Client: The target is the antitoxin HicB from Micrococcaceae: MTKKITVTANRWAHGWELIIDEDKATQVRSLAKAQQQVRDYFDTLEPELDHSDLVVHLVYADVEEELRQAREAQAAARKAEEEAAQKVRAVVAQLRSEGVSLADTAALLEVSKSRIQQLQAA

The starting design is a 64-residue minibinder: MEEEIEYRKFIYRLEVFLNKIKKLRENGKEEEAIDELKFFTDYVMERFPEFAEEYFEKIKEFLQ

Backbone model:
């Protein structure tokens, strides 16, 4: 059973305080450890429940909107890259089906011959 | 009172932390337990400096 919780991260001199609610908080040196730390915290508080599926959504309010905008831009860029890769694969397939050699196809696309082979396998 | 609320937060967080240390030591992870103890000590000194003396007394008792 997947459970998502929002945890507010506050910086301090040696790491991060993780605020779960008004009464519940824990701490980590690095936010990379936050997921496991919050699971361990709840394993202690509620040992009768399984928290292995607990998913932590971290919020650092100082940068939340800017980070959201950056993540949206990253997602758009990833989608554009995937769409471009799909179009390149289609061009490779067309050229190869017309009998254009591996070497000539690579030259037209300005990539290595091994890259053309990878694009054909997709 | 506000101090009573802060004390309850300190005690609650300390109890959860001590359980983590206990589990680490029971699993033979003594070096990790020491690292966690050092980190939590820094946290107490930053967040709950007014309870530092009691913290160290409780840690001394826990480690006995």
């Amino acid at each position: 059973m997947t459970k998502k919780i929002t945890v507010t991260a506050n910086r301090w001199a040696h790491g991060w305080e993780l605020i779960i609610d008004e009464d519940k908080a824990t701490q980590v040196r690095s936010l990379a450890k936050a997921q496991q730390q919050v699971r361990d915290y709840f394993d202690t508080l509620e040992p009768e429940l399984d928290h292995s599926d607990l998913v932590v959504h971290l919020v650092y309010a100082d940068v939340e909107e800017e980070l959201r905008q950056a993540r949206e831009a990253q997602a758009a860029a990833r989608k554009a890259e995937e769409e471009a890769a799909q179009k390149v694969r289609a061009v490779v397939a067309q050229l190869r089906s017309e009998g254009v050699s591996l070497a000539d196809t690579a030259a037209l696309l300005e990539v290595s011959k091994s890259r053309i082979q990878q694009l054909q396998a997709a | 009172m506000e101090e009573e609320i802060e004390y309850r937060k300190f005690i609650y967080r300390l109890e959860v932390f001590l359980n983590k240390i206990k589990k680490l030591r029971e699993n033979g992870k003594e070096e990790e337990a020491i690292d966690e103890l050092k980190f939590f000590t820094d946290y107490v000194m930053e967040r709950f400096p007014e309870f530092a003396e009691e913290y160290f007394e409780k840690i001394k008792e826990f480690l006995q």

How does it sit on the target?

Consultant: It uses two helices. On binder helix 1, R13 forms a salt bridge with target E17, V16 lies against Y41 and T44, and N19 and K20 hydrogen-bond to T44 and Q37, respectively. On helix 2, F39, F40, D42, Y43 and E46 cover a patch formed by target W12, H14 and Q27 through R29. Binder Y43 and R47 also engage E17, and D35 makes a backbone hydrogen bond with R29. All structures and outcomes here are computed, not measured.

Client: What does M45K do in the first trial?

Consultant: M45K leaves predicted affinity about the same. Neither side chain at this helix 2 position keeps contact with the target, and the starting design remains the running best.

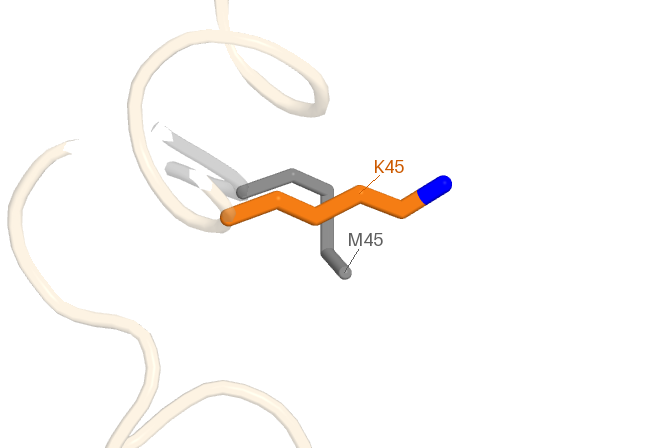
Binder M45K, with the old side chain gray and the new one orange; target residues, blue in close-ups, are too distant to appear. Dashes in these pictures mark polar contacts in a single prediction; a bond that most other predictions lack is treated as absent in the text.

Client: And E15K, on helix 1?

Consultant: E15K is predicted to bind better and joins the running best. The glutamate has no stable contact, whereas lysine rests against target L45. Its long hydrocarbon stem may suit the leucine, and its charge may suit a site rich in acidic residues.

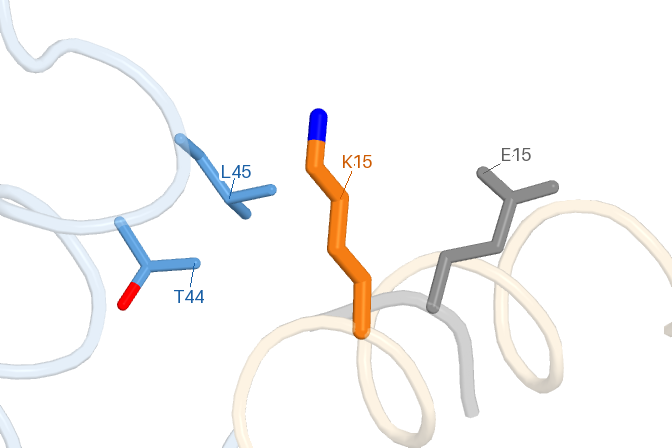
Binder E15K with target T44 and L45.

Client: What about N19Q together with D42Y?

Consultant: The pair ranks about level with the running best and is dropped. Binder Q19 only grazes target T44, losing the asparagine's hydrogen bond, while Y42 covers W12 and H14 as aspartate does. Helix 1 gains contacts with target E22 and D23 but loses others at T44 and L45, so the changes may cancel.

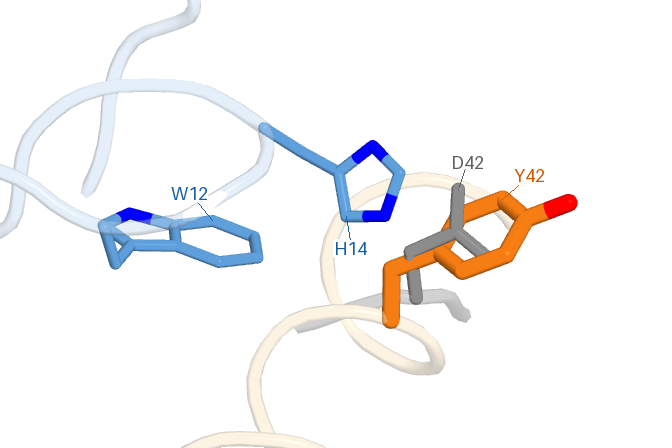
Binder D42Y with target W12 and H14.

Client: How do V16I and F40D fare?

Consultant: Together they are predicted to weaken binding, so neither stays. Binder I16 keeps target Y41 and T44 but loses L45, which valine reaches in the running best. D40 trades aromatic packing on target Q27 for a hydrogen bond. Binder I5 and K9 gain contacts, but R13 and K15 lose theirs. Either mutation could be responsible.

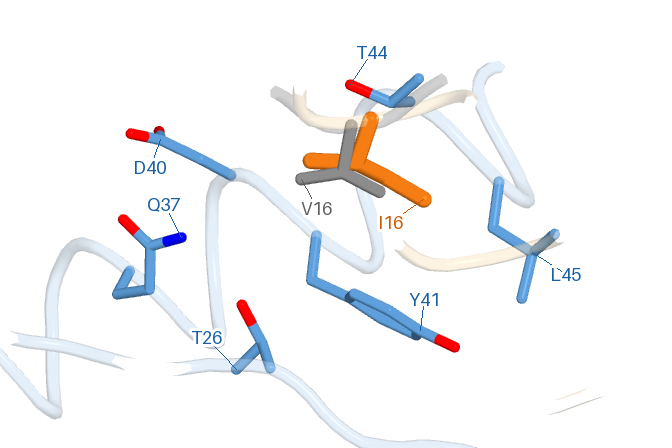
Binder V16I with nearby target residues, including Y41, T44 and L45.

Client: What happens with D35N?

Consultant: Predicted affinity decreases, and D35 stays. Both residues make the backbone hydrogen bond with target R29, so the contacts don't explain it. Possibly a negative charge is useful near that arginine.

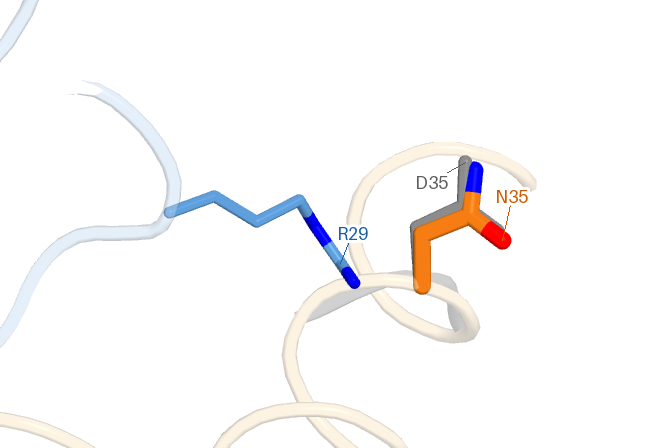
Binder D35N with target R29.

Client: And Y12K?

Consultant: Y12K ranks higher and is carried forward with E15K. Both tyrosine and lysine lean on target L45 from helix 1, so no new contact accounts for the gain. One inference is that a flexible, positive side chain suits the acidic target loop carrying E22 and D23.

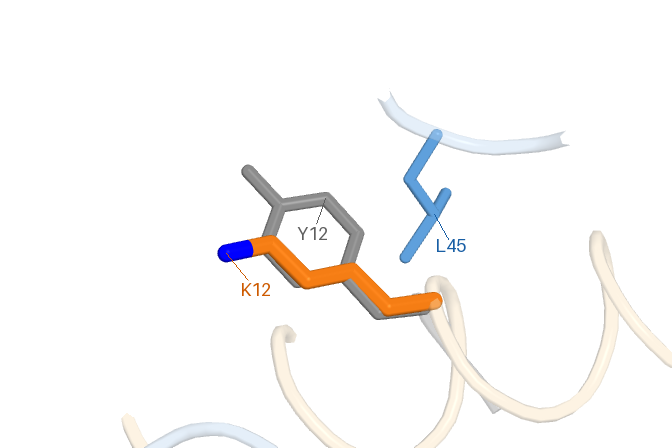
Binder Y12K with target L45.

Client: What does K9A do?

Consultant: K9A is predicted to bind far worse and is rejected. Binder K9 only brushes target E22 and D23, while alanine settles against D23. Binder K12 gains a salt bridge to D23 but also approaches the like-charged target K24, and K15 loses target T44. These mixed shifts hardly explain so large a drop; removing a positive charge beside the acidic loop may matter more.

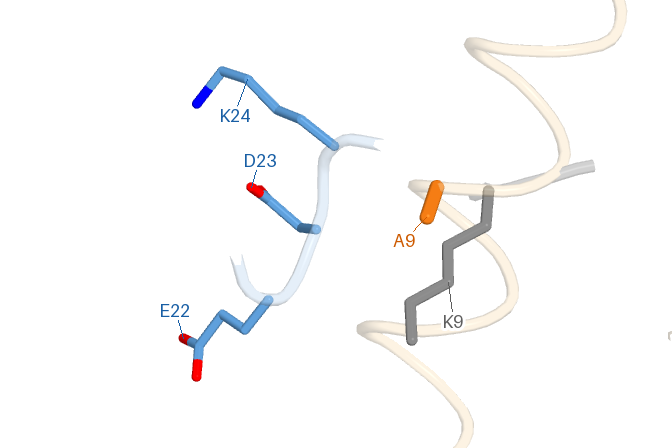
Binder K9A with target E22, D23 and K24.

Client: How about E46A, on helix 2?

Consultant: E46A is computed to be roughly neutral and is not kept. Alanine still touches target W12, suggesting that this contact doesn't need the carboxylate.

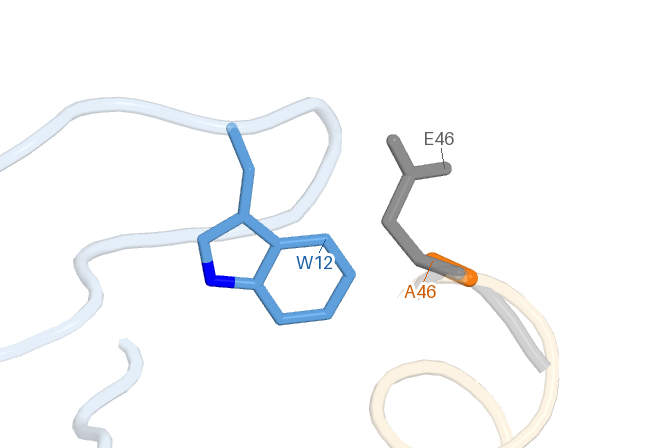
Binder E46A with target W12.

Client: And the charge reversal K38E?

Consultant: K38E ranks about the same, leaving the running best unchanged. Neither residue holds a target contact. A salt bridge appears between binder D35 and target R29, without an evident benefit.

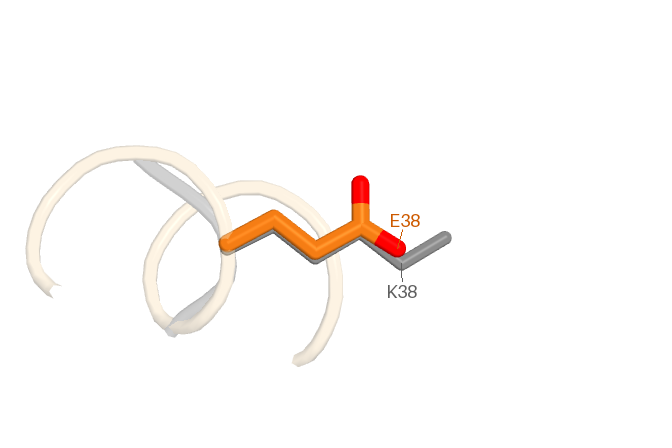
Binder K38E, with no target residue near enough to draw.

Client: What comes of K20R?

Consultant: K20R is computed to be unfavorable, so lysine stays. Its hydrogen bond to target Q37 gives way to an arginine salt bridge with target D40. The bulkier group may fit less well against this target helix, and an exposed salt bridge doesn't always repay the cost of shedding water.

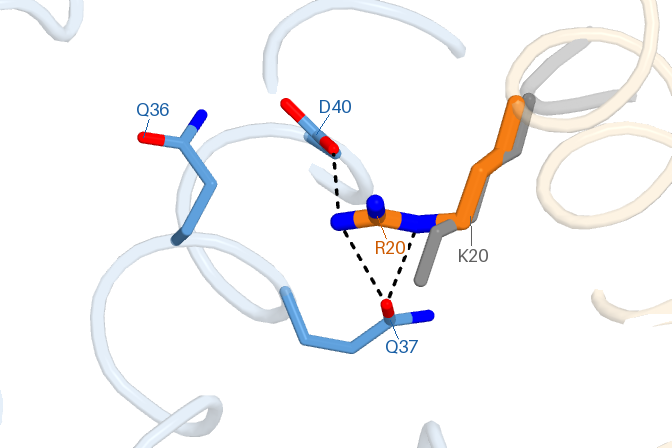
Binder K20R with target Q36, Q37 and D40.

Client: What about K12I?

Consultant: Predicted affinity decreases sharply, and K12 is retained. Isoleucine lies against target Y41 instead of L45, and binder K15 and V16 both lose L45 too. A branched, uncharged side chain may shift how helix 1 sits while giving up attraction to the acidic loop.

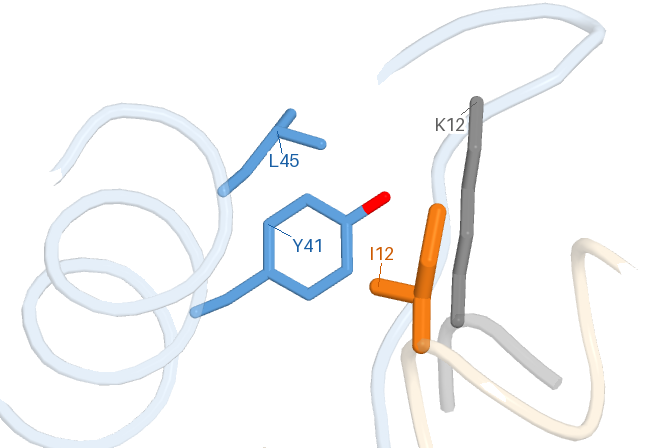
Binder K12I with target Y41 and L45.

Client: How does the trial of R13A with D42L turn out?

Consultant: The pair is predicted to strengthen binding, and both enter the running best. A13 gives up the salt bridge to target E17 and only skims A25 and Q27. L42 keeps target W12 and H14, whose rings plausibly suit leucine better than aspartate. Meanwhile binder I5 meets target E22 and D23, and R8 forms a salt bridge with D23, although K15 loses target T44. Removing the arginine may let helix 1 settle toward that loop, but neither mutation can be credited alone.

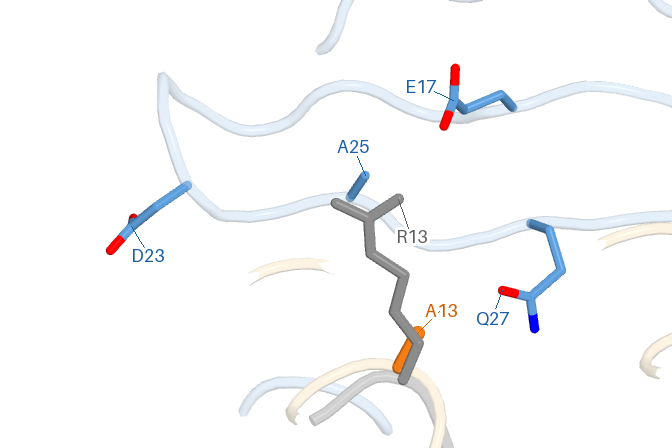
Binder R13A with target E17, D23, A25 and Q27.

Client: And K12D with Y43L?

Consultant: That combination ranks far lower and is discarded. In the running best, K12 now makes a salt bridge with target D23, hydrogen-bonds to its backbone and lies against Y41 and L45. Aspartate keeps only L45 and may be repelled by D23. Binder L43 retains target W12 and Q27 but loses E17, having no hydroxyl for the hydrogen bond. Both losses could contribute.

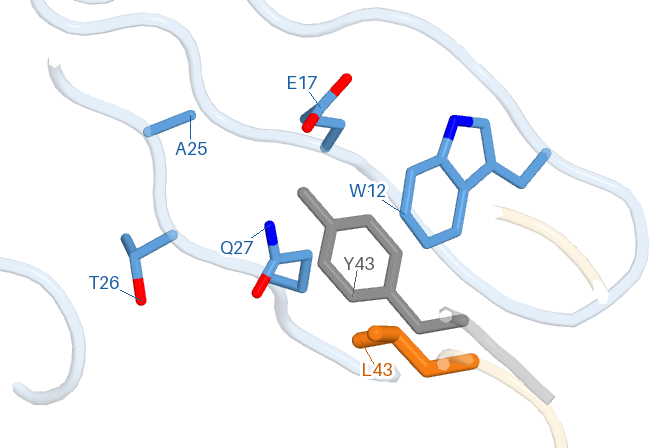
Binder Y43L with nearby target residues, including W12, E17 and Q27.

Client: What does K38E do on this running best?

Consultant: Predicted affinity again hardly moves, and K38 stays. The position still has no lasting contact with the target, whichever charge it carries.

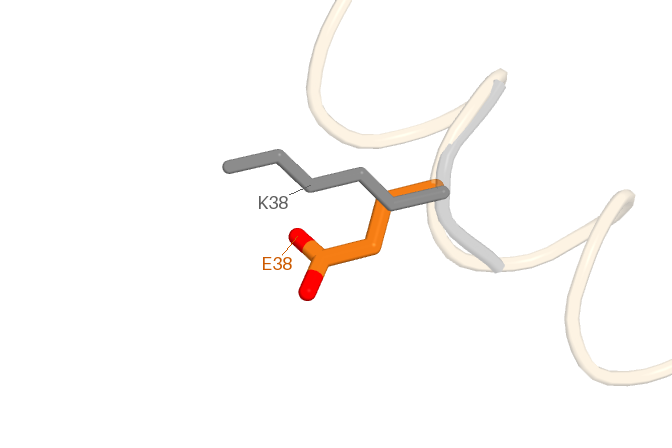
Binder K38E, with no target residue within drawing range.

Client: And N27A?

Consultant: N27A is predicted to bind about equally well and is not adopted. Neither asparagine nor alanine at this helix 1 position engages the target steadily, which probably explains the indifference.

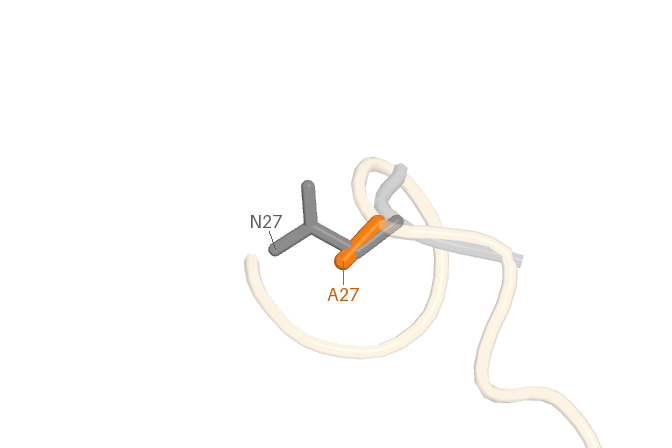
Binder N27A, with no target residue close enough to show.

Client: What about E32D with F39L?

Consultant: They are predicted to bind worse and are left out. Binder position 32 makes no stable contact either way. F39 spans target W12, H14, Q27, V28 and R29, whereas leucine misses H14 and V28. Binder D35 also loses its bond with R29, and F40 its contact with Q27, though K9 gains target A25. Losing the broad ring is the likelier cause, but this trial doesn't isolate it.

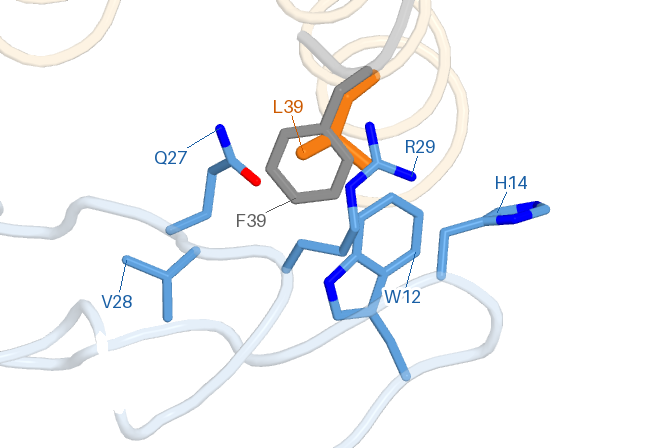
Binder F39L with target W12, H14, Q27, V28 and R29.

Client: And K9E?

Consultant: K9E ranks lower, so lysine remains. K9 now rests on target D23, while glutamate only grazes D23, K24 and A25. Binder K15 regains target T44, but I5 leaves E22 and D23, and R8 loses its salt bridge. Together with K9A, this suggests that the acidic loop prefers a positive residue here.

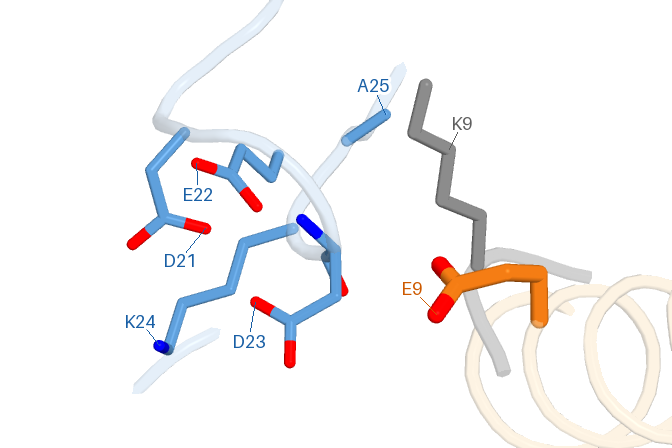
Binder K9E with target D21 through A25.

Client: Which design is best overall?

Consultant: The one carrying Y12K, R13A, E15K and D42L. It is predicted to bind far better than the start, and its interface is modelled with confidence.

Its sequence is: MEEEIEYRKFIKALKVFLNKIKKLRENGKEEEAIDELKFFTLYVMERFPEFAEEYFEKIKEFLQ

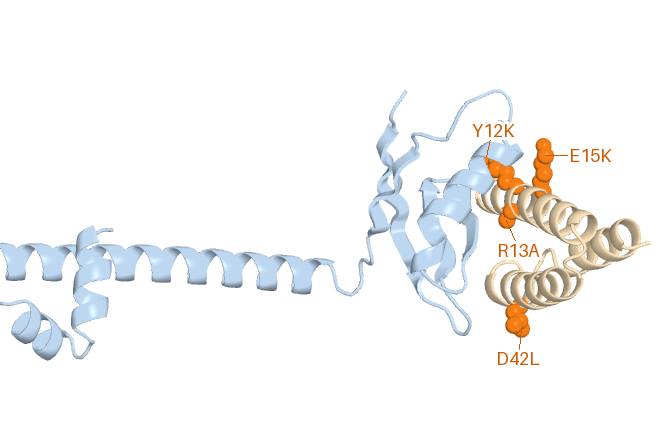
The final complex, with the target pale blue, the binder pale orange and side chains that differ from the start as orange spheres.

Client: So what does this target want from a binder?

Consultant: On helix 1, the predictions favor long, positive side chains at 8, 9 and 12, facing target D23, with I5 packed alongside. Binder K12, K15 and V16 supply hydrocarbon surface to the target helix bearing Y41 and L45, while N19 hydrogen-bonds to T44. Single mutations support the lysines at 9, 12 and 15; the case for I5 and R8 rests on contacts.

On helix 2, they favor aromatic F39 and Y43 over target W12 and Q27, with F40 beside them, although the evidence comes from paired mutations. Binder Y43 and R47 provide polar partners for target E17, and acidic D35 is preferred near target R29. A small residue at 13 and leucine at 42 are favored as a pair.

The predictions argue against removing the positive charge at binder positions 9 or 12, replacing D35 with asparagine, or putting arginine at 20. The mutations tried at 27, 38, 45 and 46 make little computed difference.